Client: My target is a nuclear transport factor 2 family protein from Piscinibacter: MHEPPATLTRRHLLLLALPAACSRDDPQAALEATVQRLQDALEARDSAAVLALLDRGAVVQGEPGREWARRTMTLVFLRYPNVRIVAPVRRSTVDPTAPHLGLTEAQVLLVGAQGLLPERVEPYAVRLRWQREDGQWRLLGLEWS

The starting design is an 89-residue minibinder: SSERLAESSGASSGFGNFFRMFQRIREAARRRGRDEEERRRIFRRIMSRFGDVEDRLKDELESGREYTPEEVAEYLDRQLEEIIREAEQ

Structure prediction before any mutation:
């Protein structure tokens, strides 16, 4: 009788399978990670990384806005080296009836070039719409008020 | 109060300036356009012309020209005001 103890082997297999399956099939966690990547890219002034997260047809306030985003980001990174984006309230949700669609809602303070004070008293209410294609979330729309 | 905050901070993030300029273009198109389709056409025309100004400024900054954040904001504000005025004629 040289069969290994089934109890120990079964427990290890179950533990290894659960984390891998959950991480690969969790669009909510992937969305949250993508939103963090966007914020990190903006803070790092990594224009290529930011643009890679934007859908080709990305809209801003309801208008085609990818080129505006590219031009704006380029000028800000060239001239405002200490820009900070403070988003203390940020929540992302995958649409339960359309899991390829996501929404991020945030209250965002834009802090000036010296990094000391926000540009306005009230935060911007920012909404980001996301679309998932081939396992990747891309920004579909940006709105603020 | 937002005017007071901008004055007291003495600096701008740059993103906020561009958000305000975007809103100015939208408002100008809304004043002129009679329906949503015309408003989008006007918006895109103004944005395209303003984009040319932004691209030129980018080239100047990359060439080593020195502008303060305030000088950049003032220049873009004047250019946008002129573009909007011409579009409203």
């Amino acid at each position: 009788m040289h069969e290994p103890p089934a109890t120990l082997t079964r427990r290890h297999l179950l533990l290894l399978a659960l984390p891998a399956a959950c991480s690969r099939d969790d669009p909510q966690a992937a969305l949250e990670a993508t939103v963090q990547r966007l914020q990190d890219a903006l803070e790092a002034r990594d224009s290529a990384a930011v643009l890679a997260l934007l859908d080709r047809g990305a809209v801003v306030q309801g208008e085609p806005g990818r080129e505006w985003a590219r031009r704006t980001m380029t000028l800000v990174f060239l001239r405002y080296p200490n820009v900070r984006i403070v988003a203390p309230v940020r929540r992302s949700t995958v649409d339960p009836t359309a899991p390829h669609l996501g929404l991020t809602e945030a209250q965002v303070l834009l802090v000036g070039a010296q990094g000391l004070l926000p540009e306005r008293v009230e935060p911007y209410a920012v909404r980001l719409r996301w679309q998932r294609e081939d396992g990747q979330w891309r920004l579909l729309g940006l709105e603020w008020s | 109060s937002s005017e007071r905050l901008a004055e007291s901070s003495g600096a701008s993030s740059g993103f906020g300036n561009f958000f305000r300029m975007f809103q100015r273009i939208r408002e100008a198109a809304r004043r002129r356009g009679r329906d949503e389709e015309e408003r989008r056409r006007i918006f895109r025309r103004i944005m395209s012309r303003f984009g040319d100004v932004e691209d030129r400024l980018k080239d100047e900054l990359e060439s080593g020209r020195e502008y303060t954040p305030e000088e950049v904001a003032e220049y873009l504000d004047r250019q946008l005001e002129e573009i909007i005025r011409e579009a409203e004629q």

How does it sit?

Consultant: Its second helix lays Phe15, Phe18, Phe19 and Phe22 across a largely hydrophobic target surface that includes Trp68, Val76, Leu110 and Trp144. Its third helix follows the target's helix around Arg71 and Leu75. All structures and binding effects here come from a prediction model, not from laboratory measurement.

Client: What about phenylalanine in place of both Asn17 and Met47?

Consultant: The mutant ranks about level, so the start remains the working design. Phe47 keeps methionine's contact with the target's Trp68 and adds Arg71, while Phe17 only grazes the target. The extra aromatic bulk brings no net gain.

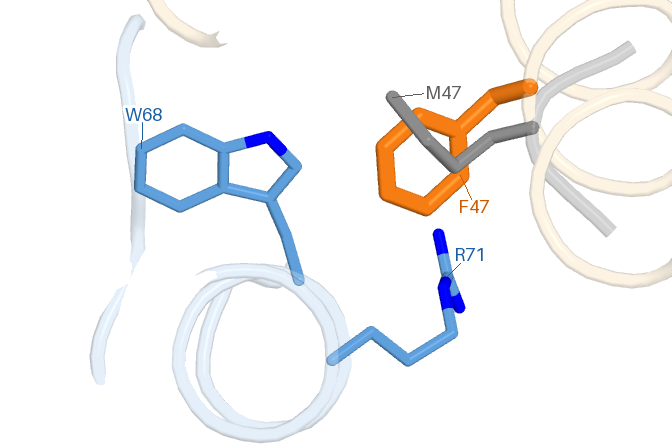
Phenylalanine in place of Met47 near Trp68 and Arg71, with the old side chain gray, the new one orange and target residues blue. Here and below, any dashes link polar atoms that lie close in one sampled model; the description keeps to bonds found in a majority of the models.

Client: Glutamate in place of Asp52, and leucine in place of Tyr67?

Consultant: This ranks higher and becomes the working design. Position 52 makes no lasting target contact either way. Loop residue 67 keeps its hydrogen bond to the target's Arg79, which uses the backbone and needs no tyrosine. The contacts don't explain the gain.

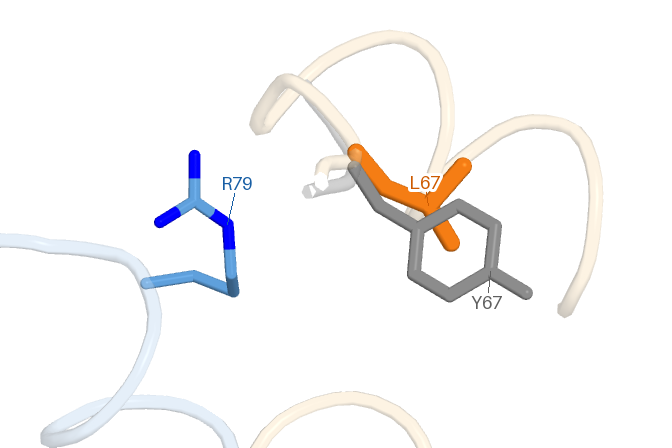
Leucine in place of Tyr67, beside the target's Arg79.

Client: Alanine in place of Ser12 and Ser13, with glutamate in place of Gly51?

Consultant: It ranks far lower, with no reliable placement on the target. The loop loses its hydroxyls, including that of Ser13, which lay against the target's Leu110. Glutamate also adds bulk near the target's Arg71. Either change could be responsible.

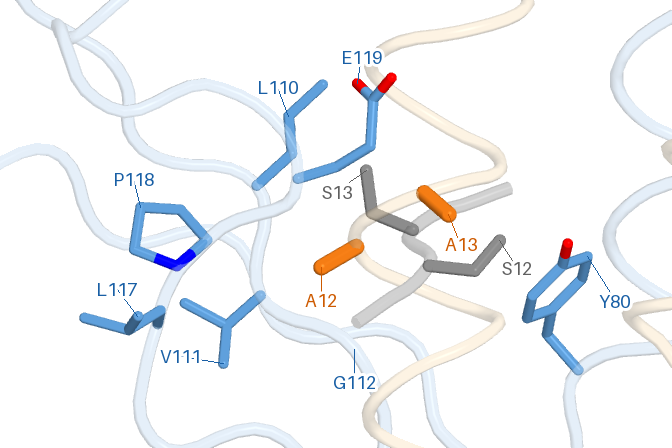
Alanine in place of Ser12 and Ser13, laid onto the earlier pose near the target's Tyr80, Leu110 and Glu119.

Client: Lysine in place of Ser12, and leucine in place of Pro69?

Consultant: That mutant falls far lower. Leu69, in the fourth helix, keeps the target's Tyr80 and adds Arg79, but Lys12 finds no stable partner. The binder's Phe15 also loses the target's Thr72 and Met73, suggesting a disturbed hydrophobic center.

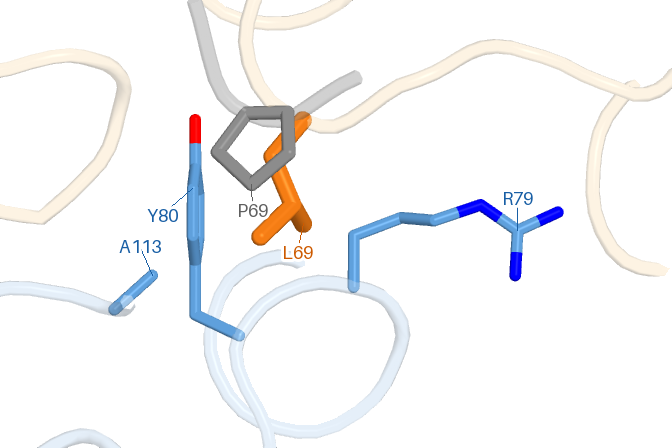
Leucine in place of Pro69, near the target's Arg79 and Tyr80.

Client: Isoleucine in place of Phe19, and serine in place of Gly51?

Consultant: Far lower, and the model cannot settle on a binding position. Phe19 spans the target's Trp68, Leu110, Tyr124 and Trp144. A shorter, branched side chain probably fills that aromatic site poorly, though Ser51 may contribute.

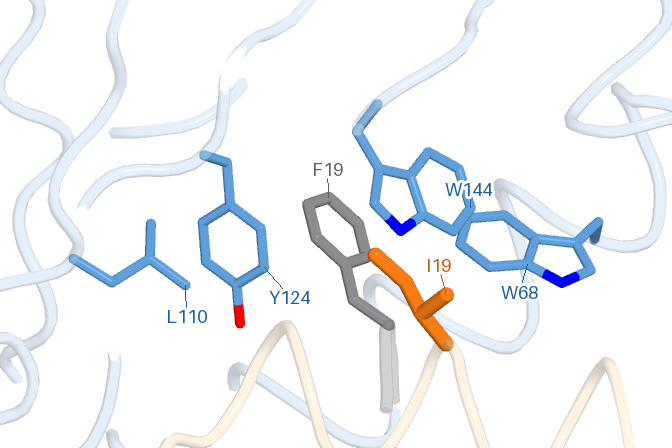
Isoleucine in place of Phe19, among the target's Trp68, Leu110, Tyr124 and Trp144.

Client: Methionine in place of Phe22, asparagine in place of Asp55 and glutamine in place of Leu61?

Consultant: The mutant ranks far lower and docks differently. Phe22 touched the target's Val60, Gln61, Trp68 and Trp144; methionine retains only Trp68, perhaps for lack of a flat ring. Both third-helix replacements sit clear of the target, giving up Leu61's contact with its Arg79.

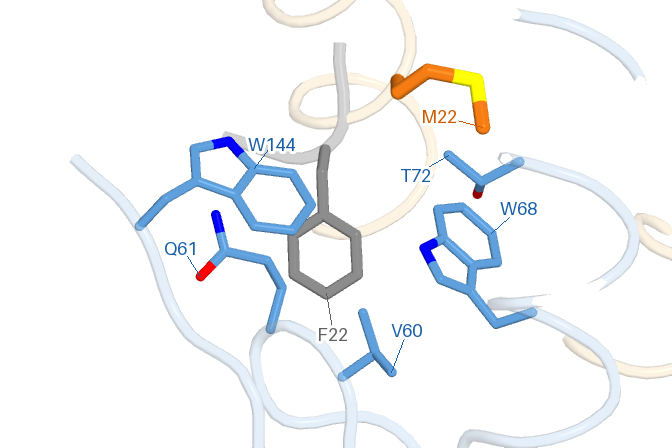
Methionine in place of Phe22, near the target's Val60, Gln61, Trp68 and Trp144.

Client: Alanine in place of Asn17, isoleucine in place of Phe18 and lysine in place of Arg26?

Consultant: These rank far lower, without a dependable pose. On the target, Asn17 hydrogen-bonded to Tyr80, Phe18 covered Thr72, Leu75 and Val76, and Arg26 met Gln61. With all three altered along one helix, the cause can't be isolated.

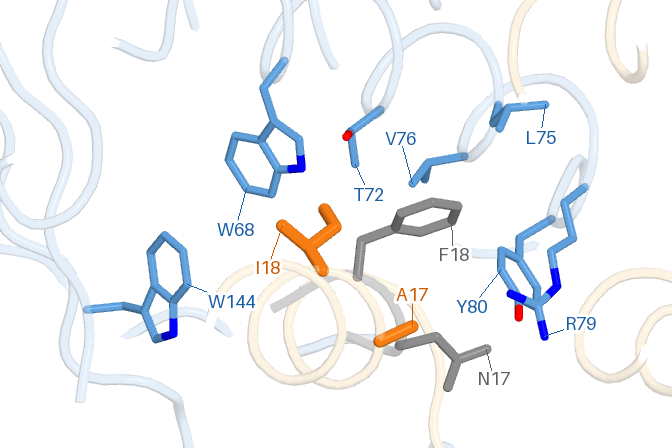
Isoleucine in place of Phe18 and alanine in place of Asn17, near the target's Thr72, Leu75, Val76 and Tyr80.

Client: Glutamate in place of Ala11, and serine in place of Thr68?

Consultant: The pair ranks higher, and both enter the working design. Glu11 brushes more of the target's loop than alanine did, including Gly112 to Gln114, while Ser68 skims the target's Arg79 as threonine did. Such light contacts offer no clear explanation.

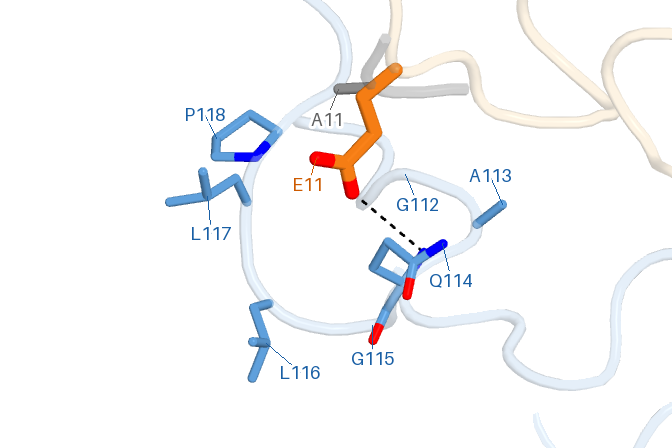
Glutamate in place of Ala11, along the target's loop from Gly112 to Pro118.

Client: Lysine in place of Ser12, now with alanine in place of Lys58?

Consultant: It ranks lower. Ser12's backbone hydrogen bond with the target's Ala113 disappears, as does Ser13's hydrogen bond to the target's Glu119. Alanine is also too short to lean on the target's Thr74 as Lys58 did. Both losses plausibly matter.

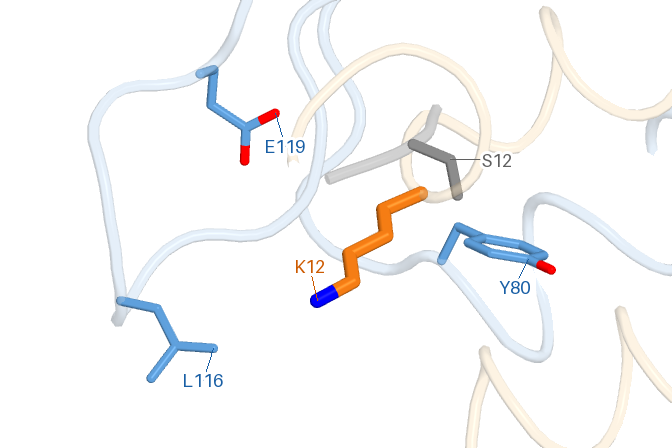
Lysine in place of Ser12, near the target's Tyr80, Leu116 and Glu119.

Client: Glycine in place of Arg40, and glutamine in place of Leu57?

Consultant: The ranking is far lower. Gln57 still meets the target's Leu75, but sets a polar amide against a greasy side chain. Gly40 gives up a faint contact with the target's Glu63 and may loosen the third helix. Elsewhere, Ser13 lets go of the target's Glu119.

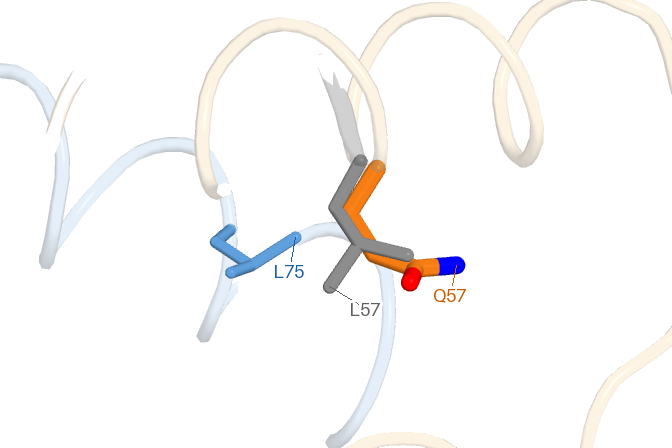
Glutamine in place of Leu57, beside the target's Leu75.

Client: Glutamine in place of Ala6, and asparagine in place of Arg26?

Consultant: This one ranks far lower, and its placement is uncertain. Asparagine may be too short to reach the target's Gln61 as arginine did. Glutamine might also crowd the first helix near the target's Glu119 and Arg120.

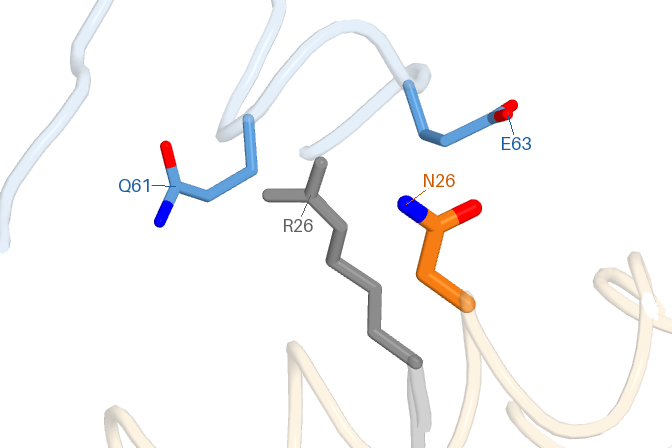
Asparagine in place of Arg26, near the target's Gln61 and Glu63.

Client: Threonine in place of Ser13, and phenylalanine in place of Leu57?

Consultant: The mutant lands far lower. Ser13 touched the target's Leu110 and hydrogen-bonded to Glu119; threonine does neither, despite keeping a hydroxyl. Phe57 trades the target's Leu75 for Leu78. Added bulk at either site may spoil the fit.

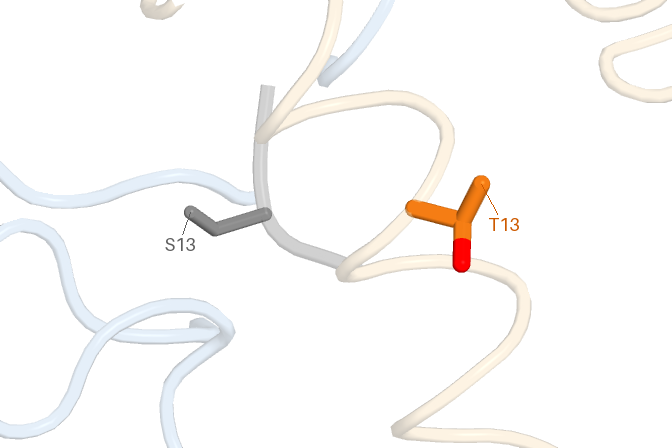
Threonine in place of Ser13, with the old binder laid onto the new pose and no target residue near enough to draw.

Client: Asparagine in place of Gln23, and tryptophan in place of Arg44?

Consultant: It ranks far lower, in a different pose. Asn23 hydrogen-bonds to the target's Gln61 and Trp144. Position 44 abandons its salt bridge with the target's Glu63 for contacts with Trp68, Arg71, Thr72 and Leu75. The tryptophan may be competing for surface that the binder's phenylalanines covered.

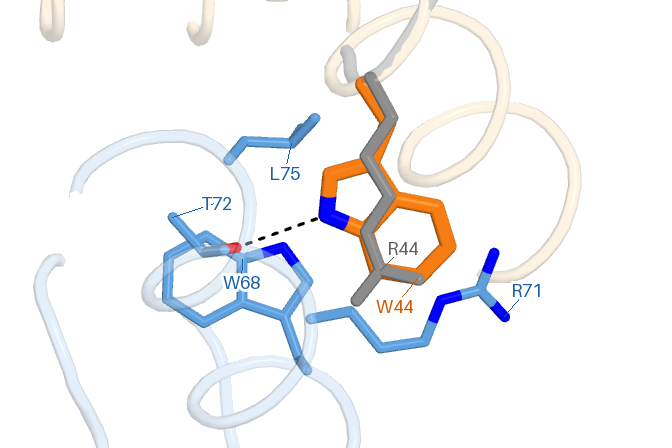
Tryptophan in place of Arg44 near the target's Trp68, Arg71, Thr72 and Leu75, with the old binder laid onto the new pose.

Client: Arginine in place of Phe43, and glutamine in place of Leu67?

Consultant: They rank far lower. Arg43 adds a salt bridge to its contact with the target's Glu63, and Gln67 keeps the backbone bond to Arg79, but the binder's Ser12 and Ser13 lose contacts. Removing two hydrophobic side chains might weaken the binder's own fold.

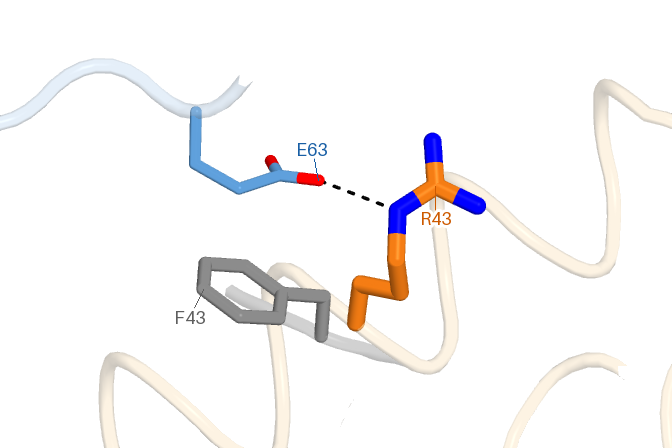
Arginine in place of Phe43, beside the target's Glu63.

Client: Lysine in place of Ser12, Gly14 and Glu54?

Consultant: That ranks far lower, with no trustworthy pose. Glu54 formed a salt bridge with the target's Arg71, which lysine would repel. The loop lysines also put long chains where small residues lay near the target's Ala113, Val76 and Tyr80.

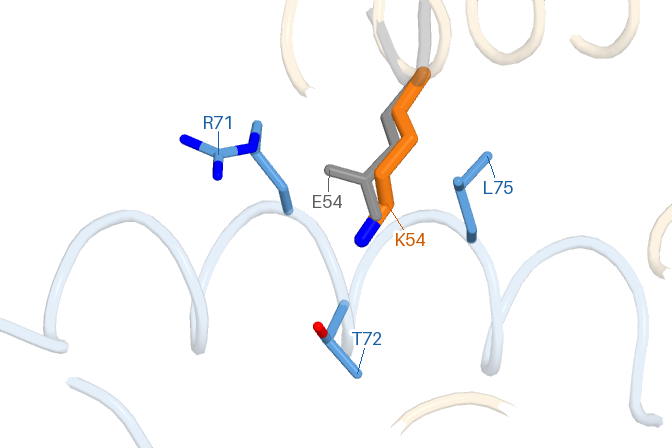
Lysine in place of Glu54, laid onto the earlier pose near the target's Arg71, Thr72 and Leu75.

Client: Glycine in place of Ser2, and tyrosine in place of Phe19?

Consultant: Far lower, and no convincing complex emerges. Ser2 had no regular target partner, so suspicion falls on Tyr19, whose hydroxyl may not fit among the target's Trp68, Leu110, Tyr124 and Trp144. Together with the isoleucine mutant, this suggests a site sensitive to shape.

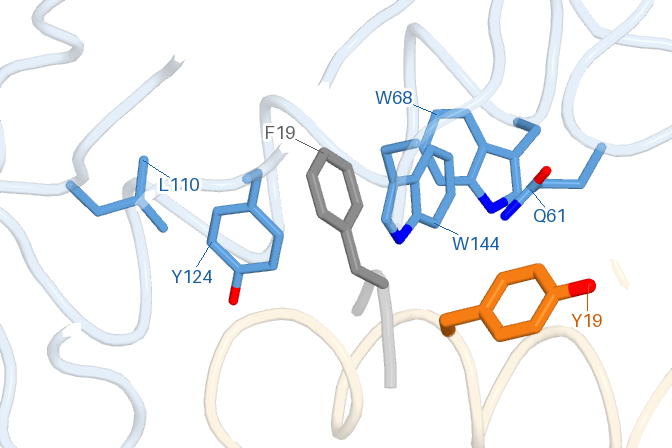
Tyrosine in place of Phe19, among the target's Trp68, Leu110, Tyr124 and Trp144.

Client: Isoleucine in place of Glu11, histidine in place of Phe22 and aspartate in place of Gln23?

Consultant: This mutant ranks higher and becomes the working design, in a shifted pose. Where glutamate skimmed a loop, Ile11 nestles against the target's strand residues Val86, Leu109, Leu110 and Val111, a natural match for a hydrophobic side chain. His22, still a flat ring, keeps phenylalanine's partners. Asp23 hydrogen-bonds to the target's Trp144, which glutamine only grazed. Ser12's backbone switches from the target's Ala113 to Arg84. No single replacement can take the credit.

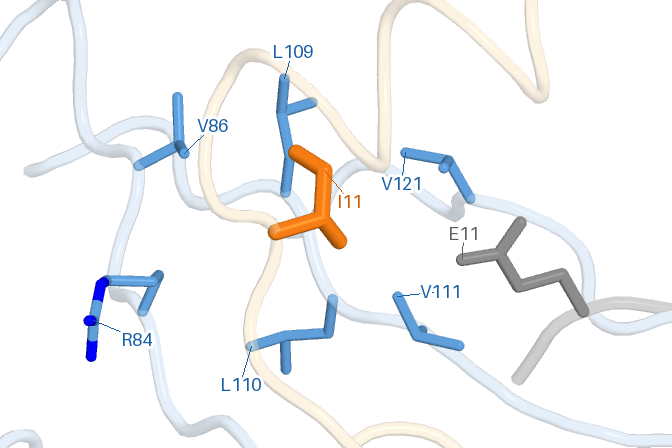
Isoleucine in place of Glu11 near the target's Val86, Leu109, Leu110 and Val111, with the old binder laid onto the new pose.

Client: Which design is best overall?

Consultant: That one, carrying Ile11, His22, Asp23, Glu52, Leu67 and Ser68. It ranks far higher than the start, with a confidently predicted interface: SSERLAESSGISSGFGNFFRMHDRIREAARRRGRDEEERRRIFRRIMSRFGEVEDRLKDELESGRELSPEEVAEYLDRQLEEIIREAEQ

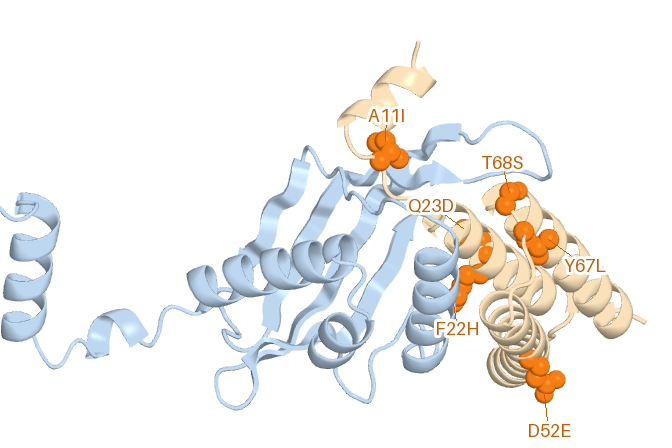
The final complex, with the target pale blue, the binder pale orange and side chains that differ from the start as orange spheres.

Client: What does this target want from a binder?

Consultant: The predictions favor an aromatic face on the second helix: Phe15 and Phe18 against the target's helix around Thr72 and Val76, and Phe19 with a flat ring at 22 against its Trp68 and Trp144. The best design adds a hydrophobic residue at 11 on the target's strands and a hydrogen-bond acceptor at 23. It keeps positions 12 to 14 small, with backbone bonds to the target's Arg84 and Val111.

Around that center, the predictions favor retaining Arg26 against the target's Gln61, Phe43 and Arg44 against Glu63, Glu54 against Arg71, and Leu57 against Leu75. They discourage bulk at 12 to 14, isoleucine or tyrosine at 19, charge reversal at 54, and polar substitutes for the third helix's hydrophobic residues. Since every mutant combines replacements, each preference is an inference.